Recognition of a YcfA family protein by a helical minibinder

A histidine on a strand of the target, a YcfA family protein from Methanomicrobiales, marks the site considered here. Arginines lie close by on either side of it in the sequence, and a phenylalanine, a valine and an alanine offer a less polar surface. The starting design, a minibinder of 91 residues, meets this site with its first and second helices. All structures and binding outcomes described here are computed predictions, and experiments might show something different.

Target sequence: MSLKKRDFSKAATSKGYIEVRAGNHVFYRFTDSEGKICDRVHTRMSHGSAKDLSNDLLAKMYKQMKFDKKTDLEEYIKCTFTEEKYRNHLRNKGYEV

Starting design: MSKKEISKILIKQANYYIAKIQVKIDKFEKEAKKKGLKPSSKEYKQLKKLFAGFAELAHDSVQAYDENASKEEVKELQRRSRKLVNELKKL

The predicted pose of the binder on its target:
Amino acid sequence: MSLKKRDFSKAATSKGYIEVRAGNHVFYRFTDSEGKICDRVHTRMSHGSAKDLSNDLLAKMYKQMKFDKKTDLEEYIKCTFTEEKYRNHLRNKGYEV
Amino acid sequence: MSKKEISKILIKQANYYIAKIQVKIDKFEKEAKKKGLKPSSKEYKQLKKLFAGFAELAHDSVQAYDENASKEEVKELQRRSRKLVNELKKL
């Protein structure tokens, strides 16, 4: 089953990201519990007719979002990797979220 | 100042302006929604453009930090930052 860009958008914006639509890209910036934008936790997607998240895109996104592996990002999109689990994961890596 | 330190400053600066501009954009959108309209003012359109620029700058600056970009790449990011800040000050 392929993952959709709209599913990522819904998951990310419900789990701590702000969305910035800009020309040919949509940018995502993570926020801490007070809503402050975090420095280095981010990703982006291209605008375009393609509705699916390609494996190449997922591989870039999971590293930018500081997941350890692509399957963690897939679980985040499917909602099995919760916001609190994600914040704990980032805190364990030293991010103040 | 090292290129890593410069990249970190650029990230923090871009994130600061993203947050500040977002507040202004949200106000325009809320006010227009009350009237059943979409925002169309010159200021709103320029804010959207600058918001996009700072978002792209933030993304590229994090990438520069994480991937240890060259001094030339970091200097170009600084130029982009100054240009965006100067354009914002005109509003």

At the outset, the binder's first helix lies against target Arg29, Ile37 and Asp39. Its second helix runs from target Val20 and Ala22, across Phe27, Arg44 and the histidine, His42, to Arg40 and Lys66. Each design is made from, and compared with, the best one so far, called the working design. Replacements are always in the binder.

Design 1. Replacing Ile11 with Lys and Ala58 with Ile gives a large predicted loss. Ile11, in the first helix, rests against target Asp39, while Ala58, in the second, only grazes target Arg29. The altered binder cannot be placed reliably on the target, so neither the added charge nor the added bulk can be singled out. The starting design remains the working design.

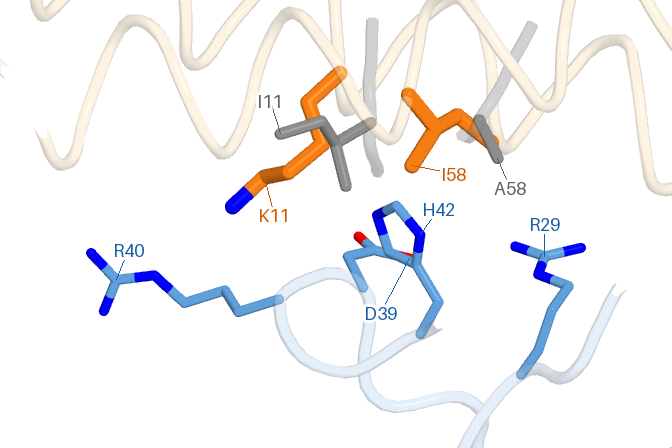
Ile11 to Lys and Ala58 to Ile, with old side chains in gray, new ones in orange, and target Arg29, Asp39, Arg40 and His42 in blue. The close-ups each come from a single predicted structure, whose polar contacts are dashed; the text goes by what most predictions agree on, which may be fewer bonds.

Design 2. Val62 to Arg, in the second helix, is expected to hurt binding. Valine sits against target Arg40 and His42. Arginine keeps these contacts and forms a salt bridge with target Asp39, but brings its positive charge close to Arg40. The binder shifts, gaining some contacts and losing others, including the salt bridge from its Lys12 to target Asp39. Repulsion and displacement plausibly outweigh the new pairing.

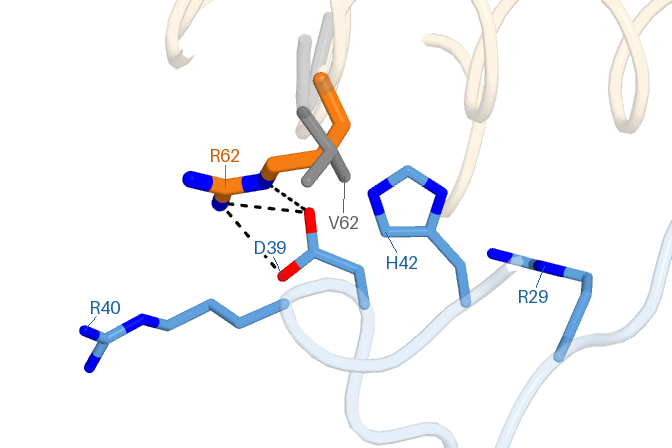
Val62 to Arg, beside target Arg29, Asp39, Arg40 and His42.

Design 3. Val62 to Thr brings a predicted loss. Threonine has nearly the shape of valine and still meets target Arg40 and His42. It adds a hydrogen bond to target Arg29, but binder Asn15 loses its own bond to that residue. The hydroxyl may merely trade one bond for another while making a packed position more polar.

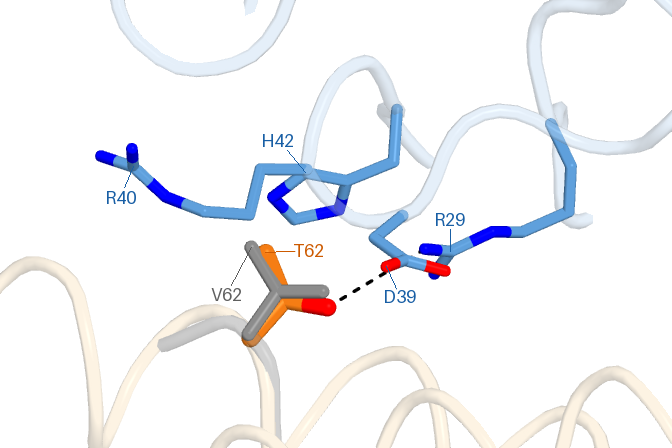
Val62 to Thr, with target Arg29, Asp39, Arg40 and His42.

Design 4. Asp66 to Tyr is expected to hurt greatly. From the second helix, the aspartate forms salt bridges with target Arg40 and Lys66, both in loops. With tyrosine, no dependable binding arrangement emerges. A bulky neutral ring is probably a poor substitute for a carboxylate beside these positive groups.

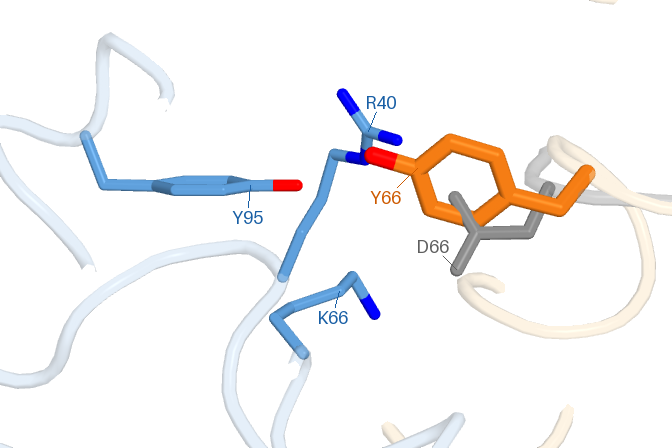
Asp66 to Tyr, laid onto the earlier design's pose, near target Arg40, Lys66 and Tyr95.

Design 5. For His59 to Asn, the predicted loss is large. This histidine of the second helix lies against target Phe27, His42 and Arg44, and hydrogen-bonds to His42 and Arg44. Without it, the binder's position becomes uncertain. Asparagine can also form hydrogen bonds, which suggests that the reach and flat face of the ring matter as well as its polarity.

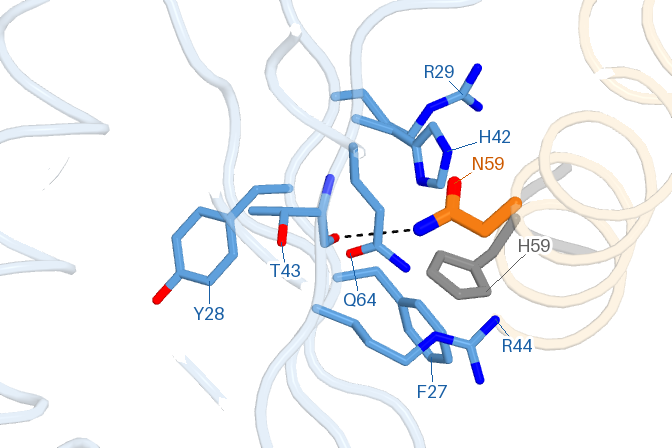
His59 to Asn, among target residues including Phe27, His42, Thr43 and Arg44.

Design 6. Glu56 to Leu and Ala58 to Glu, both in the second helix, are together expected to hurt severely. In the working design, Glu56 leans on target Phe27 and Ala58 lies at the edge of contact with target Arg29. Leucine by an aromatic ring and glutamate by an arginine look like reasonable pairings, yet no trustworthy complex results, and the cause cannot be assigned to either.

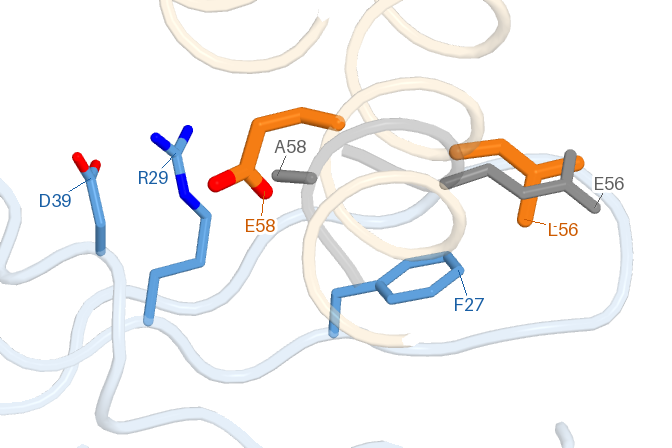
Glu56 to Leu and Ala58 to Glu, with target Phe27, Arg29 and Asp39.

Design 7. Ala52 to Phe, in the second helix, yields a predicted loss. Alanine touches target Ala22, and phenylalanine extends that contact to target Gly23 in the adjoining loop. The contacts alone do not explain the result, though these small target residues may offer little shelter to a large hydrophobic group.

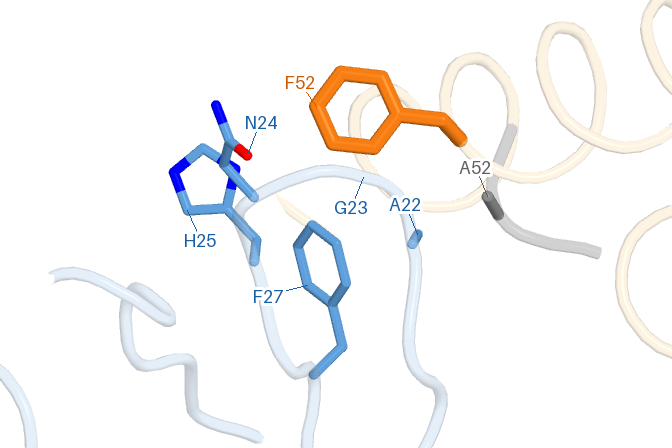
Ala52 to Phe, next to target Ala22, Gly23, Asn24, His25 and Phe27.

Design 8. Changing Phe51 to Pro is expected to hurt. The phenyl ring covers target Val20, which proline scarcely reaches. The loss probably reflects this reduced hydrophobic contact, and proline, which lacks a backbone amide hydrogen, may also disturb the second helix.

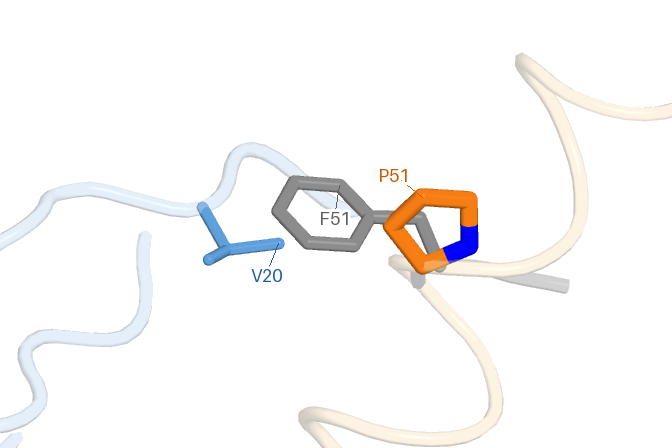
Phe51 to Pro, opposite target Val20.

Design 9. A predicted loss follows from Asn15 to Tyr with Glu56 to Asn. In the first helix, Asn15 hydrogen-bonds to target Arg29 and touches Ile37, whereas tyrosine lies against target Arg29 and Asp39 without that bond. Asn56 retains contact with target Phe27 and adds a hydrogen bond to Arg44. Binder Phe51 also reaches target Ala22, and binder Asp60 pairs with target Arg44. The bond lost at position 15 may outweigh these additions, but the replacements are not tested separately.

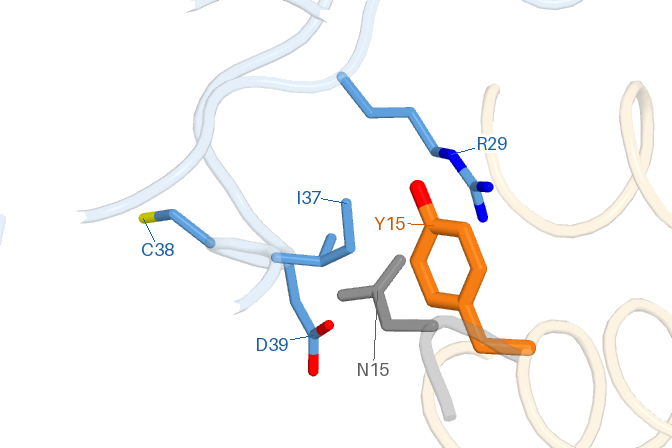
Asn15 to Tyr, with target Arg29, Ile37, Cys38 and Asp39.

Design 10. Val62 to His carries a large predicted loss. Valine's fit against target Arg40 and His42 gives way to a complex too uncertain to interpret. Taken with arginine and threonine, this suggests that the position prefers a side chain that is both compact and nonpolar.

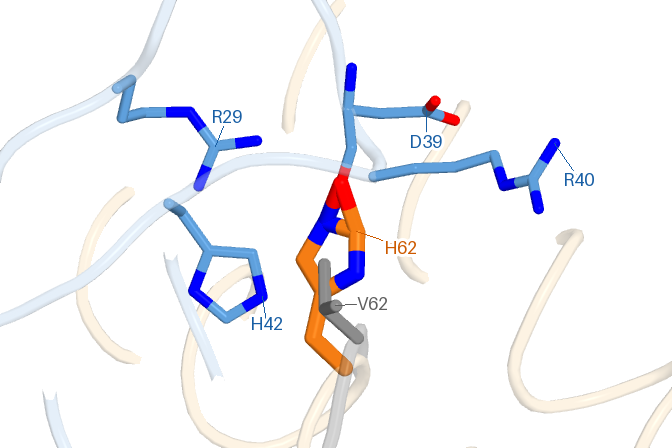
Val62 to His, alongside target Arg29, Asp39, Arg40 and His42.

Design 11. Glu56 to Asp is expected to help. Where glutamate rests on target Phe27, aspartate forms a salt bridge with target Arg44 and a hydrogen bond to target His25. Binder Phe51 also gains contact with target Ala22. The charge is unchanged, so the likely advantage is geometric: a chain shorter by one methylene holds the carboxylate where polar partners can use it. This becomes the working design.

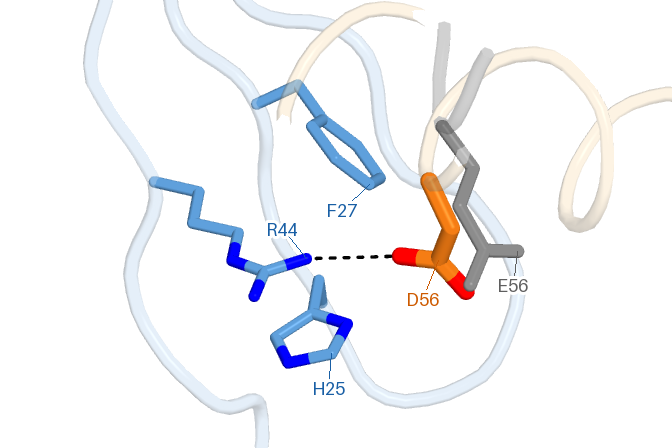
Glu56 to Asp, with target His25, Phe27 and Arg44.

Design 12. Combining Ala52 to Ile with Gln63 to Ile produces a large predicted loss. Ile52 reaches target Gly23 as well as alanine's partner Ala22, much as phenylalanine does. Further along the second helix, Gln63 hydrogen-bonds to target Gln64, which isoleucine only brushes. Extra bulk at one position and a missing polar bond at the other could both contribute, and neither replacement is kept.

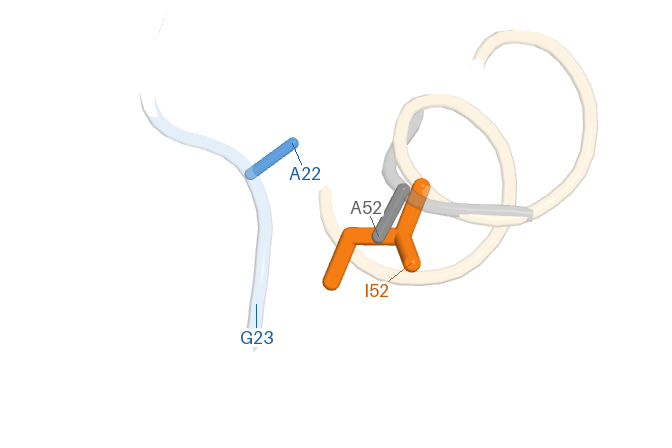
Ala52 to Ile, beside target Ala22 and Gly23.

Design 13. With Ala55 to Gln, there is a predicted gain. Both side chains lie against target Phe27 from the second helix, so the contacts offer no clear explanation, although the longer glutamine may cover the ring more fully. Gln55 joins Asp56 in the working design.

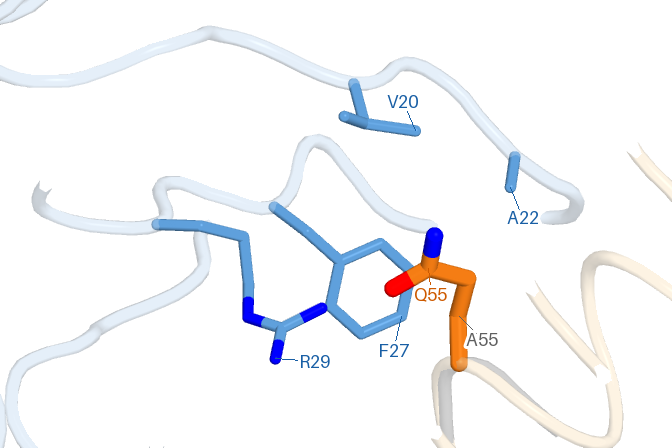
Ala55 to Gln, near target Val20, Ala22, Phe27 and Arg29.

Design 14. Asn15 to Thr together with Ala52 to Ile is expected to hurt greatly. In the working design, Asn15 hydrogen-bonds to target Arg29 and Asp39, and threonine keeps only the bond to Arg29. Ile52 again spreads from target Ala22 onto Gly23, and binder Asp56 loses its bond to target His25. A weakened polar network is a plausible cause, but the share of each replacement is unknown.

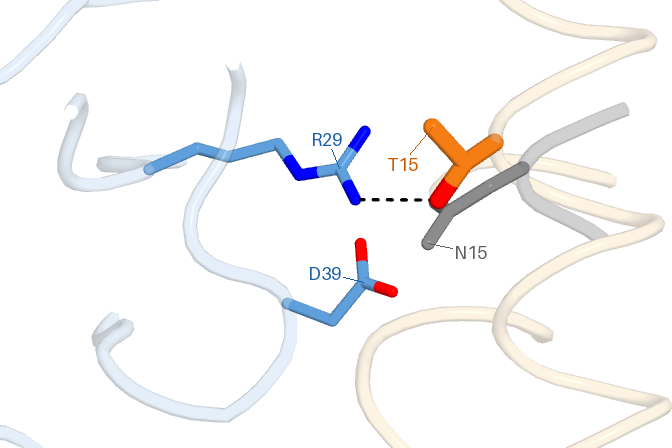
Asn15 to Thr, facing target Arg29 and Asp39.

Design 15. Tyr65 to Phe and Asp66 to Asn lead to a large predicted loss. Tyr65 lies along target Arg40, and Asp66 pairs with target Arg40 and Lys66. Although both replacements nearly preserve shape, the binder finds no convincing placement. Removal of the negative charge is the likelier cause, since it also fits design 4, but a role for the Tyr65 hydroxyl cannot be excluded.

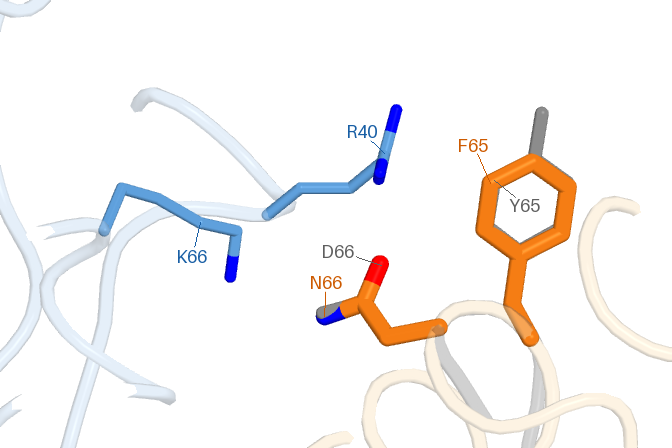
Tyr65 to Phe and Asp66 to Asn, laid onto the earlier design's pose, with target Arg40 and Lys66.

Design 16. Ile11 to Val and Gln63 to Asn are together expected to help. Each shortens a side chain while preserving its character. Valine maintains the contact with target Asp39. Gln63, which in the working design now simply rests against target Gln64, gives way to an asparagine that hydrogen-bonds to target His42. Binder Val62 also gains contact with target Asp39. The new bond is an attractive explanation, but the gain belongs to the pair, and both enter the working design.

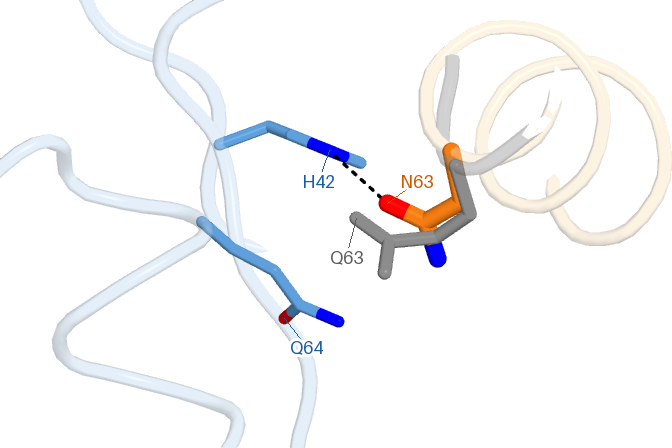
Gln63 to Asn, with target His42 and Gln64.

Design 17. Val62 to Tyr results in a large predicted loss. Valine now nestles against target Asp39, Arg40 and His42, and with tyrosine the binder has no well-defined position. As with histidine, a rigid ring probably cannot fit the space. The working design keeps its valine.

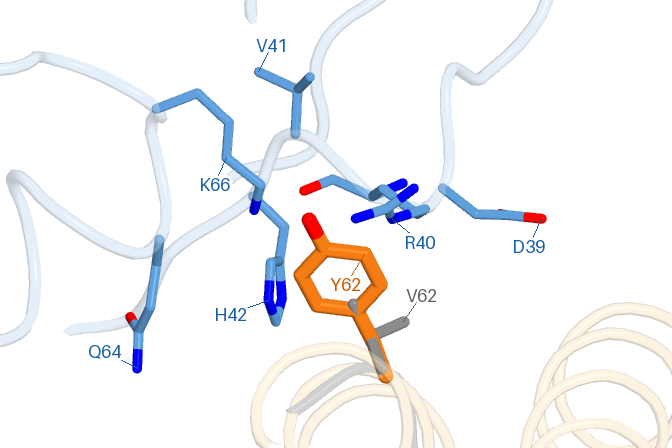
Val62 to Tyr, laid onto the earlier design's pose, among target residues including Asp39, Arg40 and His42.

The best design overall is design 16, which carries Ile11 to Val, Ala55 to Gln, Glu56 to Asp and Gln63 to Asn. It shows a large predicted gain over the starting design, and its interface is modelled with confidence.

Final design: MSKKEISKILVKQANYYIAKIQVKIDKFEKEAKKKGLKPSSKEYKQLKKLFAGFQDLAHDSVNAYDENASKEEVKELQRRSRKLVNELKKL

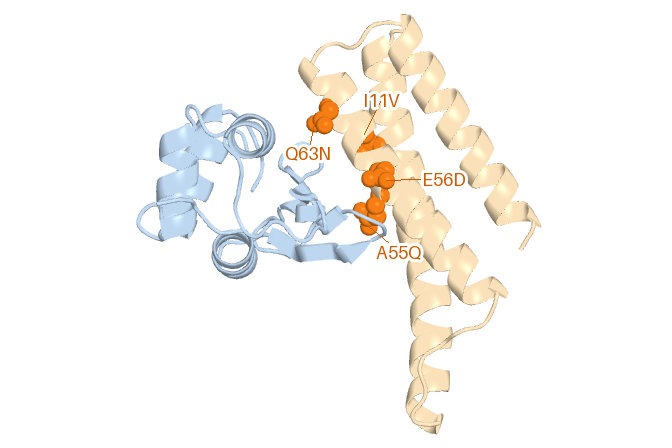
The whole final complex, with the target in pale blue, the binder in pale orange and the side chains that differ from the start as orange spheres.

Against this target, the predictions favor a binder whose second helix carries most of the interface. At its center they favor histidine at position 59, combining ring contact and hydrogen bonding among target Phe27, His42 and Arg44, and a compact nonpolar valine at 62. Short acidic side chains suit the positive groups on either side: binder Asp56 and Asp60 pair with target Arg44, and binder Asp66 with target Arg40 and Lys66, supported by binder Tyr65.

Over target Val20, Ala22 and Phe27, the predictions favor phenylalanine at binder position 51, a small residue at 52 and glutamine at 55. Asparagine at 15 supplies hydrogen bonds to target Arg29 and Asp39, and asparagine at 63, favored together with valine at 11, bonds to target His42. They disfavor rings, positive charge or a hydroxyl at 62, bulk at 52, proline at 51, and loss of the ring at 59 or the charge at 66. Added contacts alone do not ensure better predicted binding, and the modelled site responds best to modest adjustments in side-chain length that leave the central interactions intact.